Nanobody Mutations Against a Clostridial YlxR Family Protein

The target is a YlxR family protein from Clostridia, possibly a single domain of it, and the binder is a nanobody. All structures and binding outcomes here come from computation, and none from experiment.

Target sequence: MPRKVPQRMCVTCRTMKSKRELIRIVLSQDGSVMLDATGKKPGRGAYVCRSRTCIAQAVRAHRLDKGLKTAVGADVIDQLIKEMEALPEHDPTDTDNEEDTGSGR

Starting nanobody: QVQLVESGGGLVQAGDSLRLSCAASGRTFSSYGMGWFRQAPGKERERVASINPSGSYTDYADSVKGRFTISRDNAKRTLYLQMNTLKPEDTAVYYCAAIGFSGKNYWGQGTQVTVSS

Here is the predicted structure of the unmutated complex.
Amino acid sequence: MPRKVPQRMCVTCRTMKSKRELIRIVLSQDGSVMLDATGKKPGRGAYVCRSRTCIAQAVRAHRLDKGLKTAVGADVIDQLIKEMEALPEHDPTDTDNEEDTGSGR
Amino acid sequence: QVQLVESGGGLVQAGDSLRLSCAASGRTFSSYGMGWFRQAPGKERERVASINPSGSYTDYADSVKGRFTISRDNAKRTLYLQMNTLKPEDTAVYYCAAIGFSGKNYWGQGTQVTVSS
């Protein structure tokens, strides 16, 4: 039985991409902003391409702020980019999720 | 890092206005997104309003839209909340926050606002 790879829209590019090409950013319960490498963290989330340019432009165009309903400052952007660039190209935890399971998704 | 001190709270009557201030010290006030949060007795802390570093984007909880205005003055390192048409339901401790990354928000100690009917 064929499977479809789950897709999400990058808030910057406004195009559908596989979850492996994207990174999820979430507003956590304590009001801080964090990177969600697994896609499983609770909270309001938004997806962006795994690129410094897309993250920076998402904030410049207020798309990340609107998607999360919070204010994202330069320190948070820098920390998001730094943490994203430290991730492997395909996060093993993310690839172990439902996207790689057969009948699950 | 930033230290935050709220002021301007007090006891007022329903329908009154009140302006909260949050004085920031430390290196980089102008680079933080900032917010006001509040916590009523027996309730979870909730976001009231947020404002980006330049002040060009603001967001409000539905319960305060049209009544409260968040603003900032980066030269004075000060965050403000103008609260108009206050209601008893607005009674809470109000907290100034610098919105951080991965659990590292910076919080003030809070200022009490009490609205009597």

Residues are numbered sequentially along each chain, with no antibody scheme. In the starting design, the nanobody's CDR3 loop runs along a target strand, hydrogen bonding to Ser32 and Val33, and reaches the helix that carries Val76. CDR2 lies against the target's Asp65, Lys66, Lys69 and Gly73, while CDR1 meets the backbone of target Ala74. Each variant is made from the best design so far, called the template, and compared with it.

Problem. What happens with lysine in place of Tyr57 and threonine in place of Ser102? Tyr57, in CDR2, rests on the target's Asp65 and Lys66, and Ser102, in CDR3, makes a backbone hydrogen bond with target Val33.

Solution. The variant is predicted to bind far more weakly and has no reliable placement. Losing the aromatic ring or adding a branched side chain beside the strand could be responsible. The starting design remains the template.

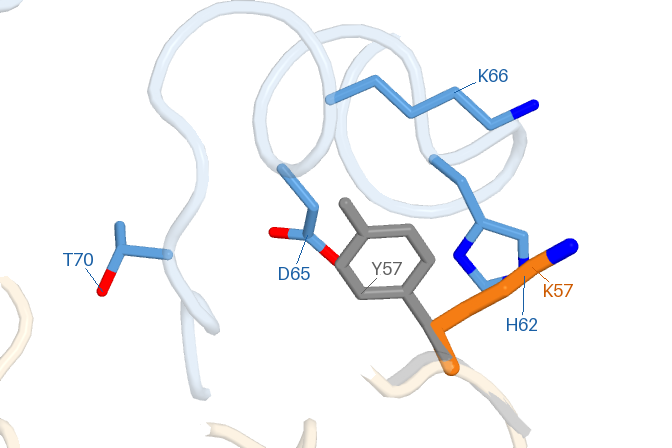
Lysine in place of Tyr57, overlaid on the template's pose near target Asp65 and Lys66, with the old side chain gray, the new one orange and target residues blue. Throughout, dashed lines are the polar contacts of just the one model drawn; some don't hold up in repeat predictions, and the text doesn't count them.

Problem. Lys104 in CDR3 only grazes target Ser32. How does tryptophan fare in its place?

Solution. It is expected to hurt badly, and the model cannot settle on a complex. So faint an original contact does not explain the loss, though the loop's shape may be disturbed.

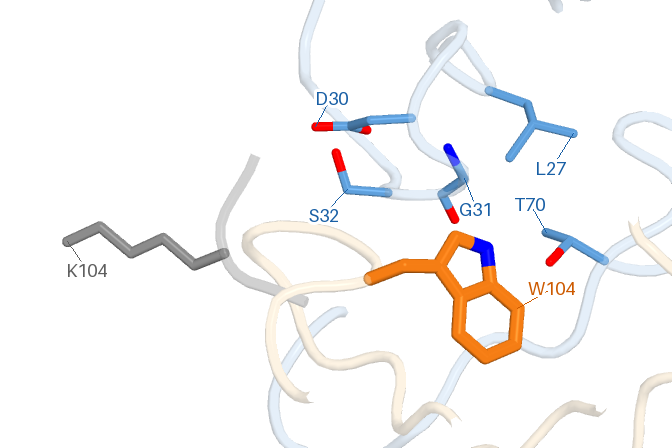
Tryptophan in place of Lys104, overlaid on the template's pose near target Asp30, Gly31 and Ser32.

Problem. What does tryptophan do in place of Ser102, whose backbone pairs with target Val33?

Solution. The predicted effect is strongly negative, with no dependable pose. A bulky ring may be hard to accommodate where the two backbones meet.

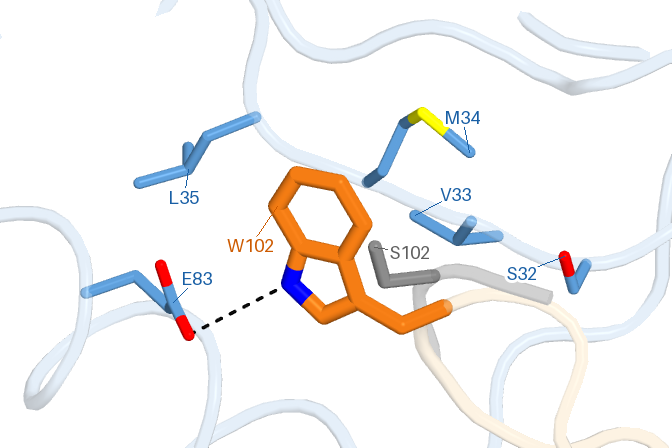
Tryptophan in place of Ser102, with target Val33, Met34 and Leu35.

Problem. The nanobody's Gly33, in CDR1, sits just within reach of target Ala71 and Gly73. What follows from arginine in its place?

Solution. Much weaker binding is predicted, and the docking becomes uncertain. The target loop probably passes too close to leave room for a long, charged side chain.

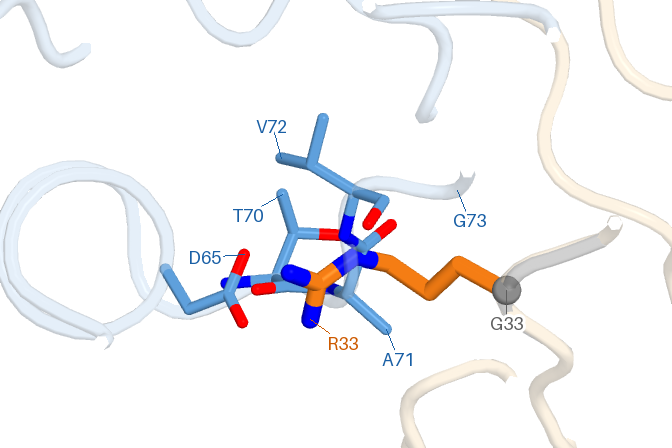
Arginine in place of Gly33, overlaid on the template's pose near target Ala71, Val72 and Gly73.

Problem. Phe101 in CDR3 nestles among the target's Val33, Met34, Val76, Gln79, Leu80 and Glu83. What is the effect of aspartate in its place?

Solution. The mutation is expected to hurt greatly, leaving no trustworthy pose. The ring occupies a largely hydrophobic site between strand and helix. Aspartate probably fills it poorly, and burying a charge is costly.

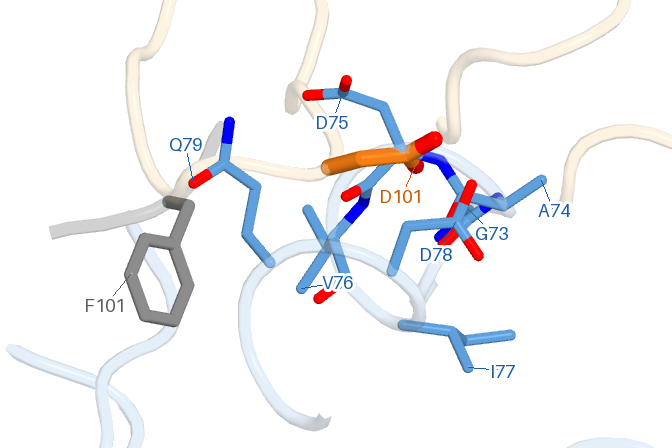
Aspartate in place of Phe101, overlaid on the template's pose near target Asp75, Val76 and Gln79.

Problem. Gly100 in CDR3 also forms a backbone hydrogen bond with target Val33. How does tryptophan do in its place?

Solution. This variant is predicted to bind much more weakly and finds no clear position. Glycine can adopt backbone angles that other residues resist, and the loop may rely on that freedom.

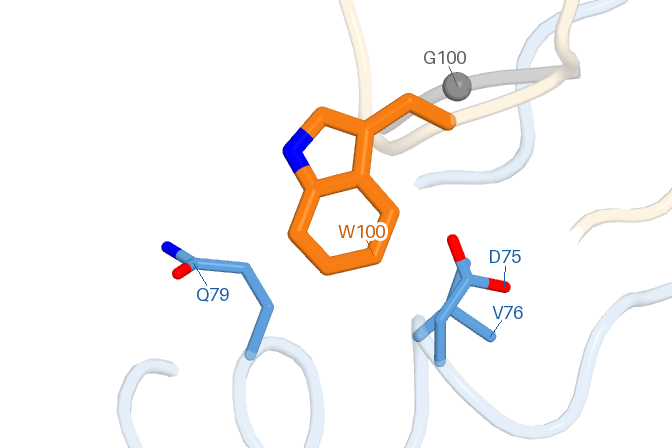
Tryptophan in place of Gly100, with target Asp75, Val76 and Gln79.

Problem. What comes of threonine in place of Ser31 together with serine in place of Asn52? Ser31, in CDR1, bonds backbone to backbone with target Ala74, while Asn52, in CDR2, brushes the target's His62, Asp65 and Ala71.

Solution. The pair is expected to help, and the variant becomes the template. Both positions keep their contacts, and the nanobody's Ser50 now meets target Thr70. CDR2 may settle a little closer, but neither mutation can be credited alone.

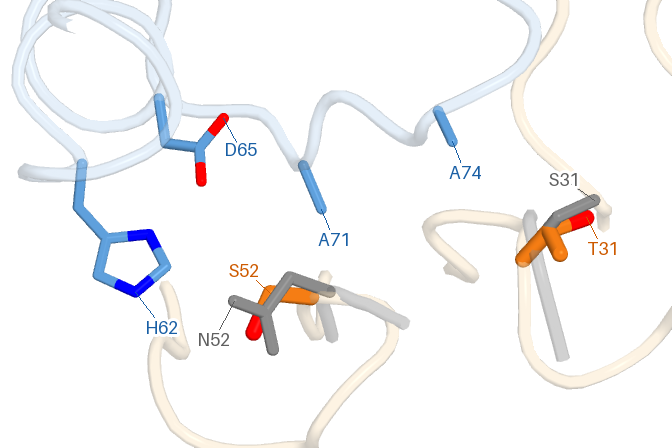
Threonine in place of Ser31 and serine in place of Asn52, with target His62, Asp65, Ala71 and Ala74.

Problem. Ser56 in CDR2 hydrogen bonds to target His62. What happens with glycine in its place?

Solution. Tighter binding is predicted, so the glycine is carried forward. It makes only faint contact with His62, but the neighboring Tyr57 gains a hydrogen bond to the backbone of target Asp65. A more flexible loop may let the tyrosine seat better, outweighing the lost bond.

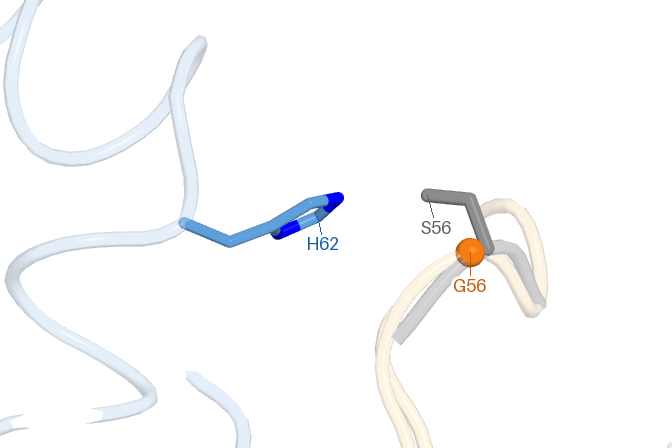
Glycine in place of Ser56, with target His62.

Problem. On this template, what does serine do in place of Gly100, a backbone partner of target Val33?

Solution. The predicted effect is large and negative, and the placement is unreliable. Since a small side chain fares badly too, the trouble seems to lie in giving up glycine, beyond any question of bulk.

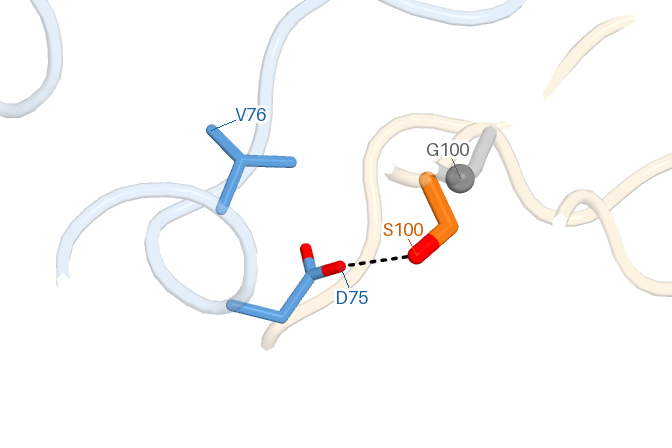
Serine in place of Gly100, with target Asp75 and Val76.

Problem. Ser102 now touches target Met34 as well as bonding to Val33. How does tryptophan in its place fare in this setting?

Solution. It is again expected to hurt badly. This time the complex holds together and the tryptophan keeps both interactions, so the contacts do not account for the loss.

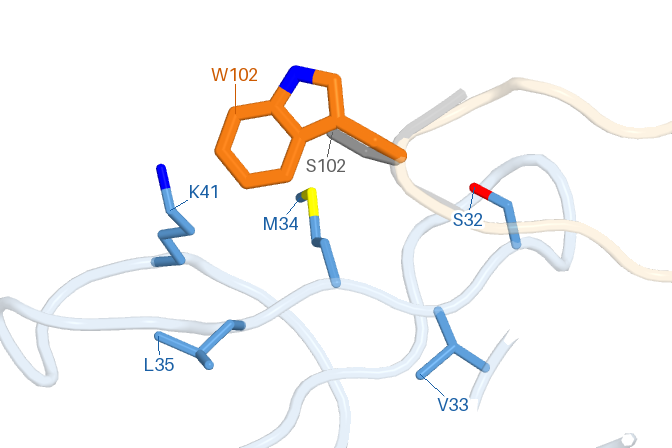
Tryptophan in place of Ser102, with target Val33, Met34 and Lys41.

Problem. What results from leucine in place of Thr31 and aspartate in place of Tyr57? Thr31 holds the backbone bond to target Ala74. Tyr57 lies against the target's His62, Asp65 and Lys66 and bonds to the Asp65 backbone.

Solution. Binding is predicted to be far weaker, with no well-defined complex. Aspartate removes the ring and could bring a like charge near Asp65, although the leucine may share the blame.

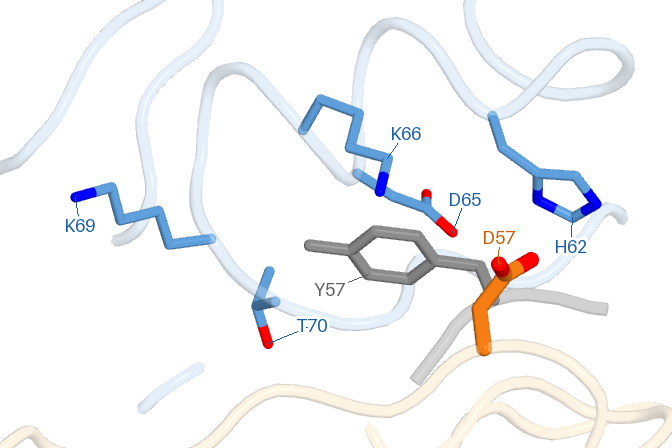
Aspartate in place of Tyr57, with target His62, Asp65 and Lys66.

Problem. Ile99 in CDR3 lightly contacts the target's Gly31, Val33, Thr70, Ala71 and Val76. What does histidine do in its place?

Solution. The mutation is expected to hurt severely, and the pose becomes doubtful. Isoleucine may serve as a nonpolar filler that supports the loop, a role poorly suited to a flat, polar ring.

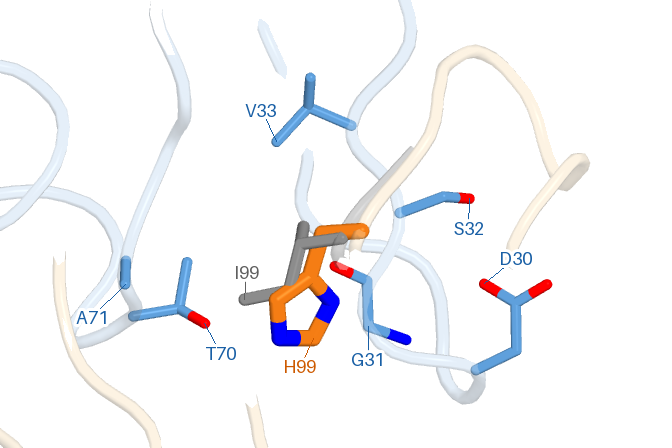
Histidine in place of Ile99, with target Gly31, Val33, Thr70 and Ala71.

Problem. How does glutamine fare in place of Gly100, where CDR3 pairs with the backbone of target Val33?

Solution. The predicted effect is negative, though less so than for serine. Glutamine keeps the backbone bond and adds a hydrogen bond to target Asp75. However, the nanobody's Phe101 loses touch with target Val76, and its Tyr57 loses the bond to Asp65. The new bond may partly offset a shift caused by replacing glycine.

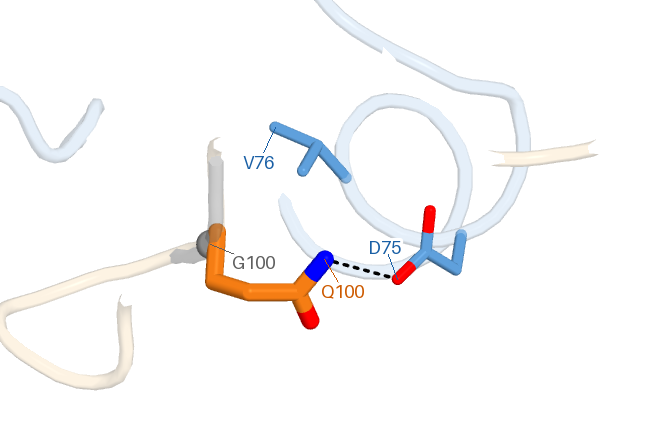
Glutamine in place of Gly100, with target Asp75 and Val76.

Problem. What happens with arginine in place of Gly56 and alanine in place of Tyr57? The glycine skims target His62, and the tyrosine covers His62, Asp65 and Lys66.

Solution. The variant is predicted to bind far more weakly and cannot be placed with confidence. Alanine removes most of the contact surface, and arginine may stiffen or crowd the loop. Either could explain the result.

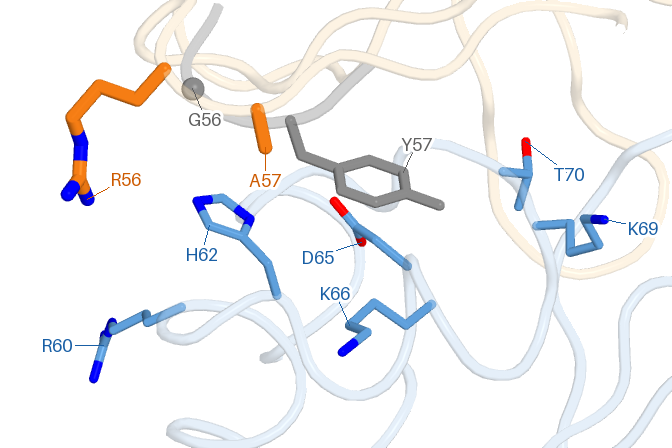
Arginine in place of Gly56 and alanine in place of Tyr57, with target Arg60, His62, Asp65 and Lys66.

Problem. What is the effect of leucine in place of Tyr57 with asparagine in place of Phe101? The tyrosine leans on the target around Asp65, and the phenylalanine sits between the target's Val33 strand and Leu80 helix.

Solution. The combination is expected to hurt greatly, and no stable pose emerges. Asparagine, like aspartate, is probably too small and polar for the hydrophobic site, but the simultaneous loss of tyrosine prevents a separate verdict.

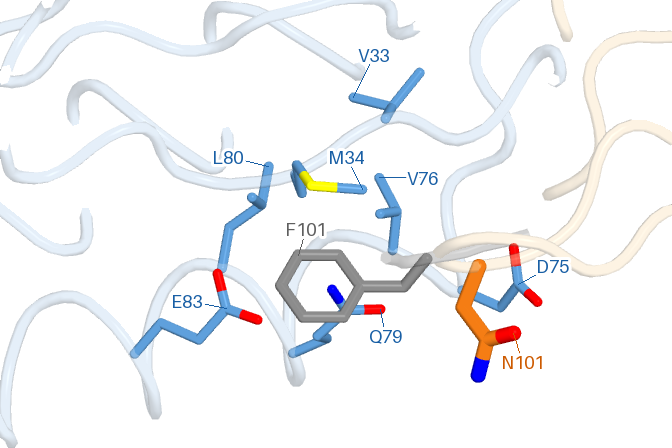
Asparagine in place of Phe101, with target Val33, Met34, Val76 and Leu80.

Problem. What follows from glutamine in place of Tyr57 and serine in place of Asn105? Tyr57 contacts target His62, Asp65 and Lys66. Asn105, in CDR3, bonds to the backbone of target Asp30 and touches Ser32.

Solution. The predicted effect is strongly negative, and the docking is unresolved. Glutamine lacks the ring's broad face and serine may be too short to reach Asp30, so separate parts of the interface could suffer together.

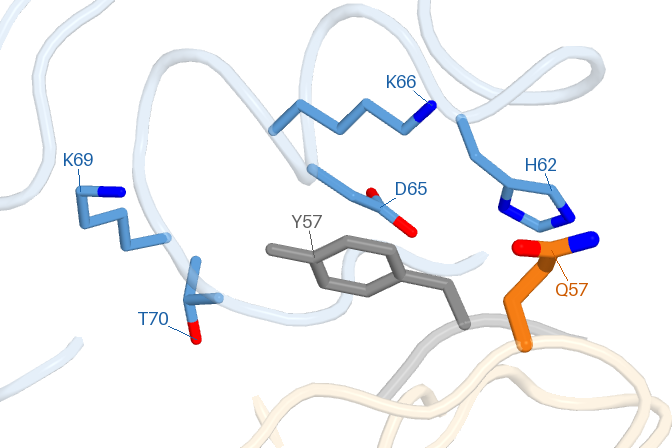
Glutamine in place of Tyr57, with target His62, Asp65 and Lys66.

Problem. How does the design fare with leucine in place of Tyr57 and arginine in place of Ser102? The tyrosine rests on target His62, Asp65 and Lys66, bonding to Asp65, while the serine meets target Val33 and Met34.

Solution. Much weaker binding is predicted, although the pose survives. Leucine touches the same residues but cannot make the tyrosine's hydrogen bond. Arginine keeps the serine's contacts and adds a salt bridge to target Glu83. That bridge apparently cannot repay the loss of tyrosine, the bulk at position 102, or both.

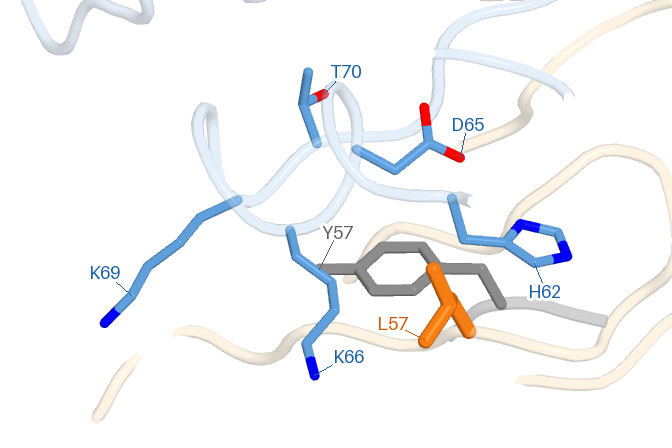
Leucine in place of Tyr57, with target His62, Asp65 and Lys66.

Problem. What does alanine do in place of the nanobody's Gly33, which has only glancing contact with target Ala71 and Gly73?

Solution. It is expected to help, and this variant becomes the template. Ala33 fits against target Ala71 and Val72, the nanobody's Ser50 bonds to the Ala71 backbone, and its Tyr57 reaches target Thr70. Framework Phe37 shifts from target Gly31 to Asp30. In CDR3, Gly100 loses its bond to Val33 and Asn105 its contact with Ser32. A methyl group probably fills a gap too small for arginine, drawing the binder toward the target loop.

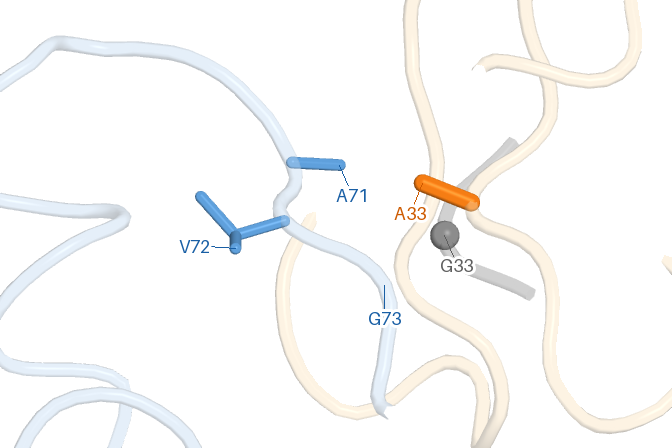
Alanine in place of Gly33, with target Ala71, Val72 and Gly73.

Problem. Ile99 now rests against target Ser32. What happens with proline in its place?

Solution. The variant is predicted to bind far more weakly, with no credible pose. Proline restricts the backbone and lacks an amide hydrogen, so it may distort the start of CDR3 as well as removing isoleucine's support.

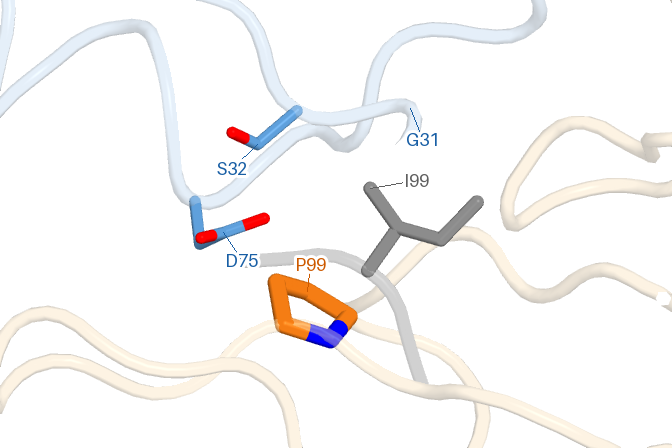
Proline in place of Ile99, overlaid on the template's pose near target Gly31, Ser32 and Asp75.

The best design overall carries threonine in place of Ser31, alanine in place of Gly33, serine in place of Asn52 and glycine in place of Ser56. It is predicted to bind far more tightly than the starting nanobody, and its interface is modelled with confidence.

Final nanobody: QVQLVESGGGLVQAGDSLRLSCAASGRTFSTYAMGWFRQAPGKERERVASISPSGGYTDYADSVKGRFTISRDNAKRTLYLQMNTLKPEDTAVYYCAAIGFSGKNYWGQGTQVTVSS

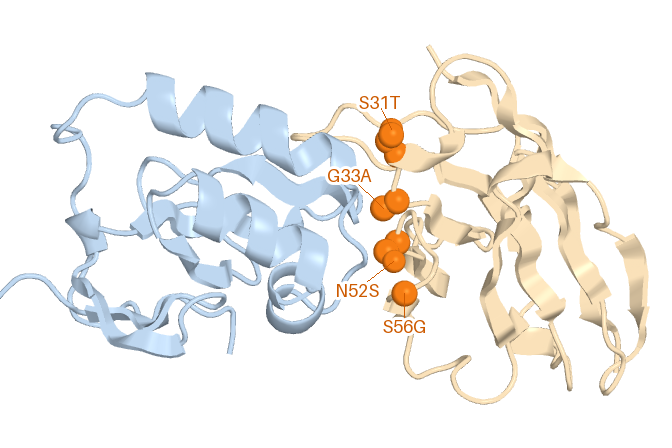
The final complex, with the target pale blue, the binder pale orange and the side chains that differ from the start as orange spheres.

Against this target, the predictions favor a CDR3 that hydrogen bonds along Asp30 to Val33 through the binder's Ser102, Gly103 and Asn105, with the large hydrophobic ring of Phe101 lodged between strand and helix. They favor keeping that loop's Ile99, Gly100 and Lys104, and a small residue at 102. Tyr57 appears to supply the aromatic surface for the target's His62, Asp65 and Lys66, although it is only ever replaced alongside another mutation.

Around the target's His62 and its Ala71 loop, the predictions favor small binder residues: alanine at 33, glycine at 56, and serine at 52, the last tested only with threonine at 31. They argue against polar residues at 101, histidine or proline at 99, and bulky additions at 33, 100, 102 or 104. A new hydrogen bond or salt bridge is not expected to help if it comes at the cost of the existing fit.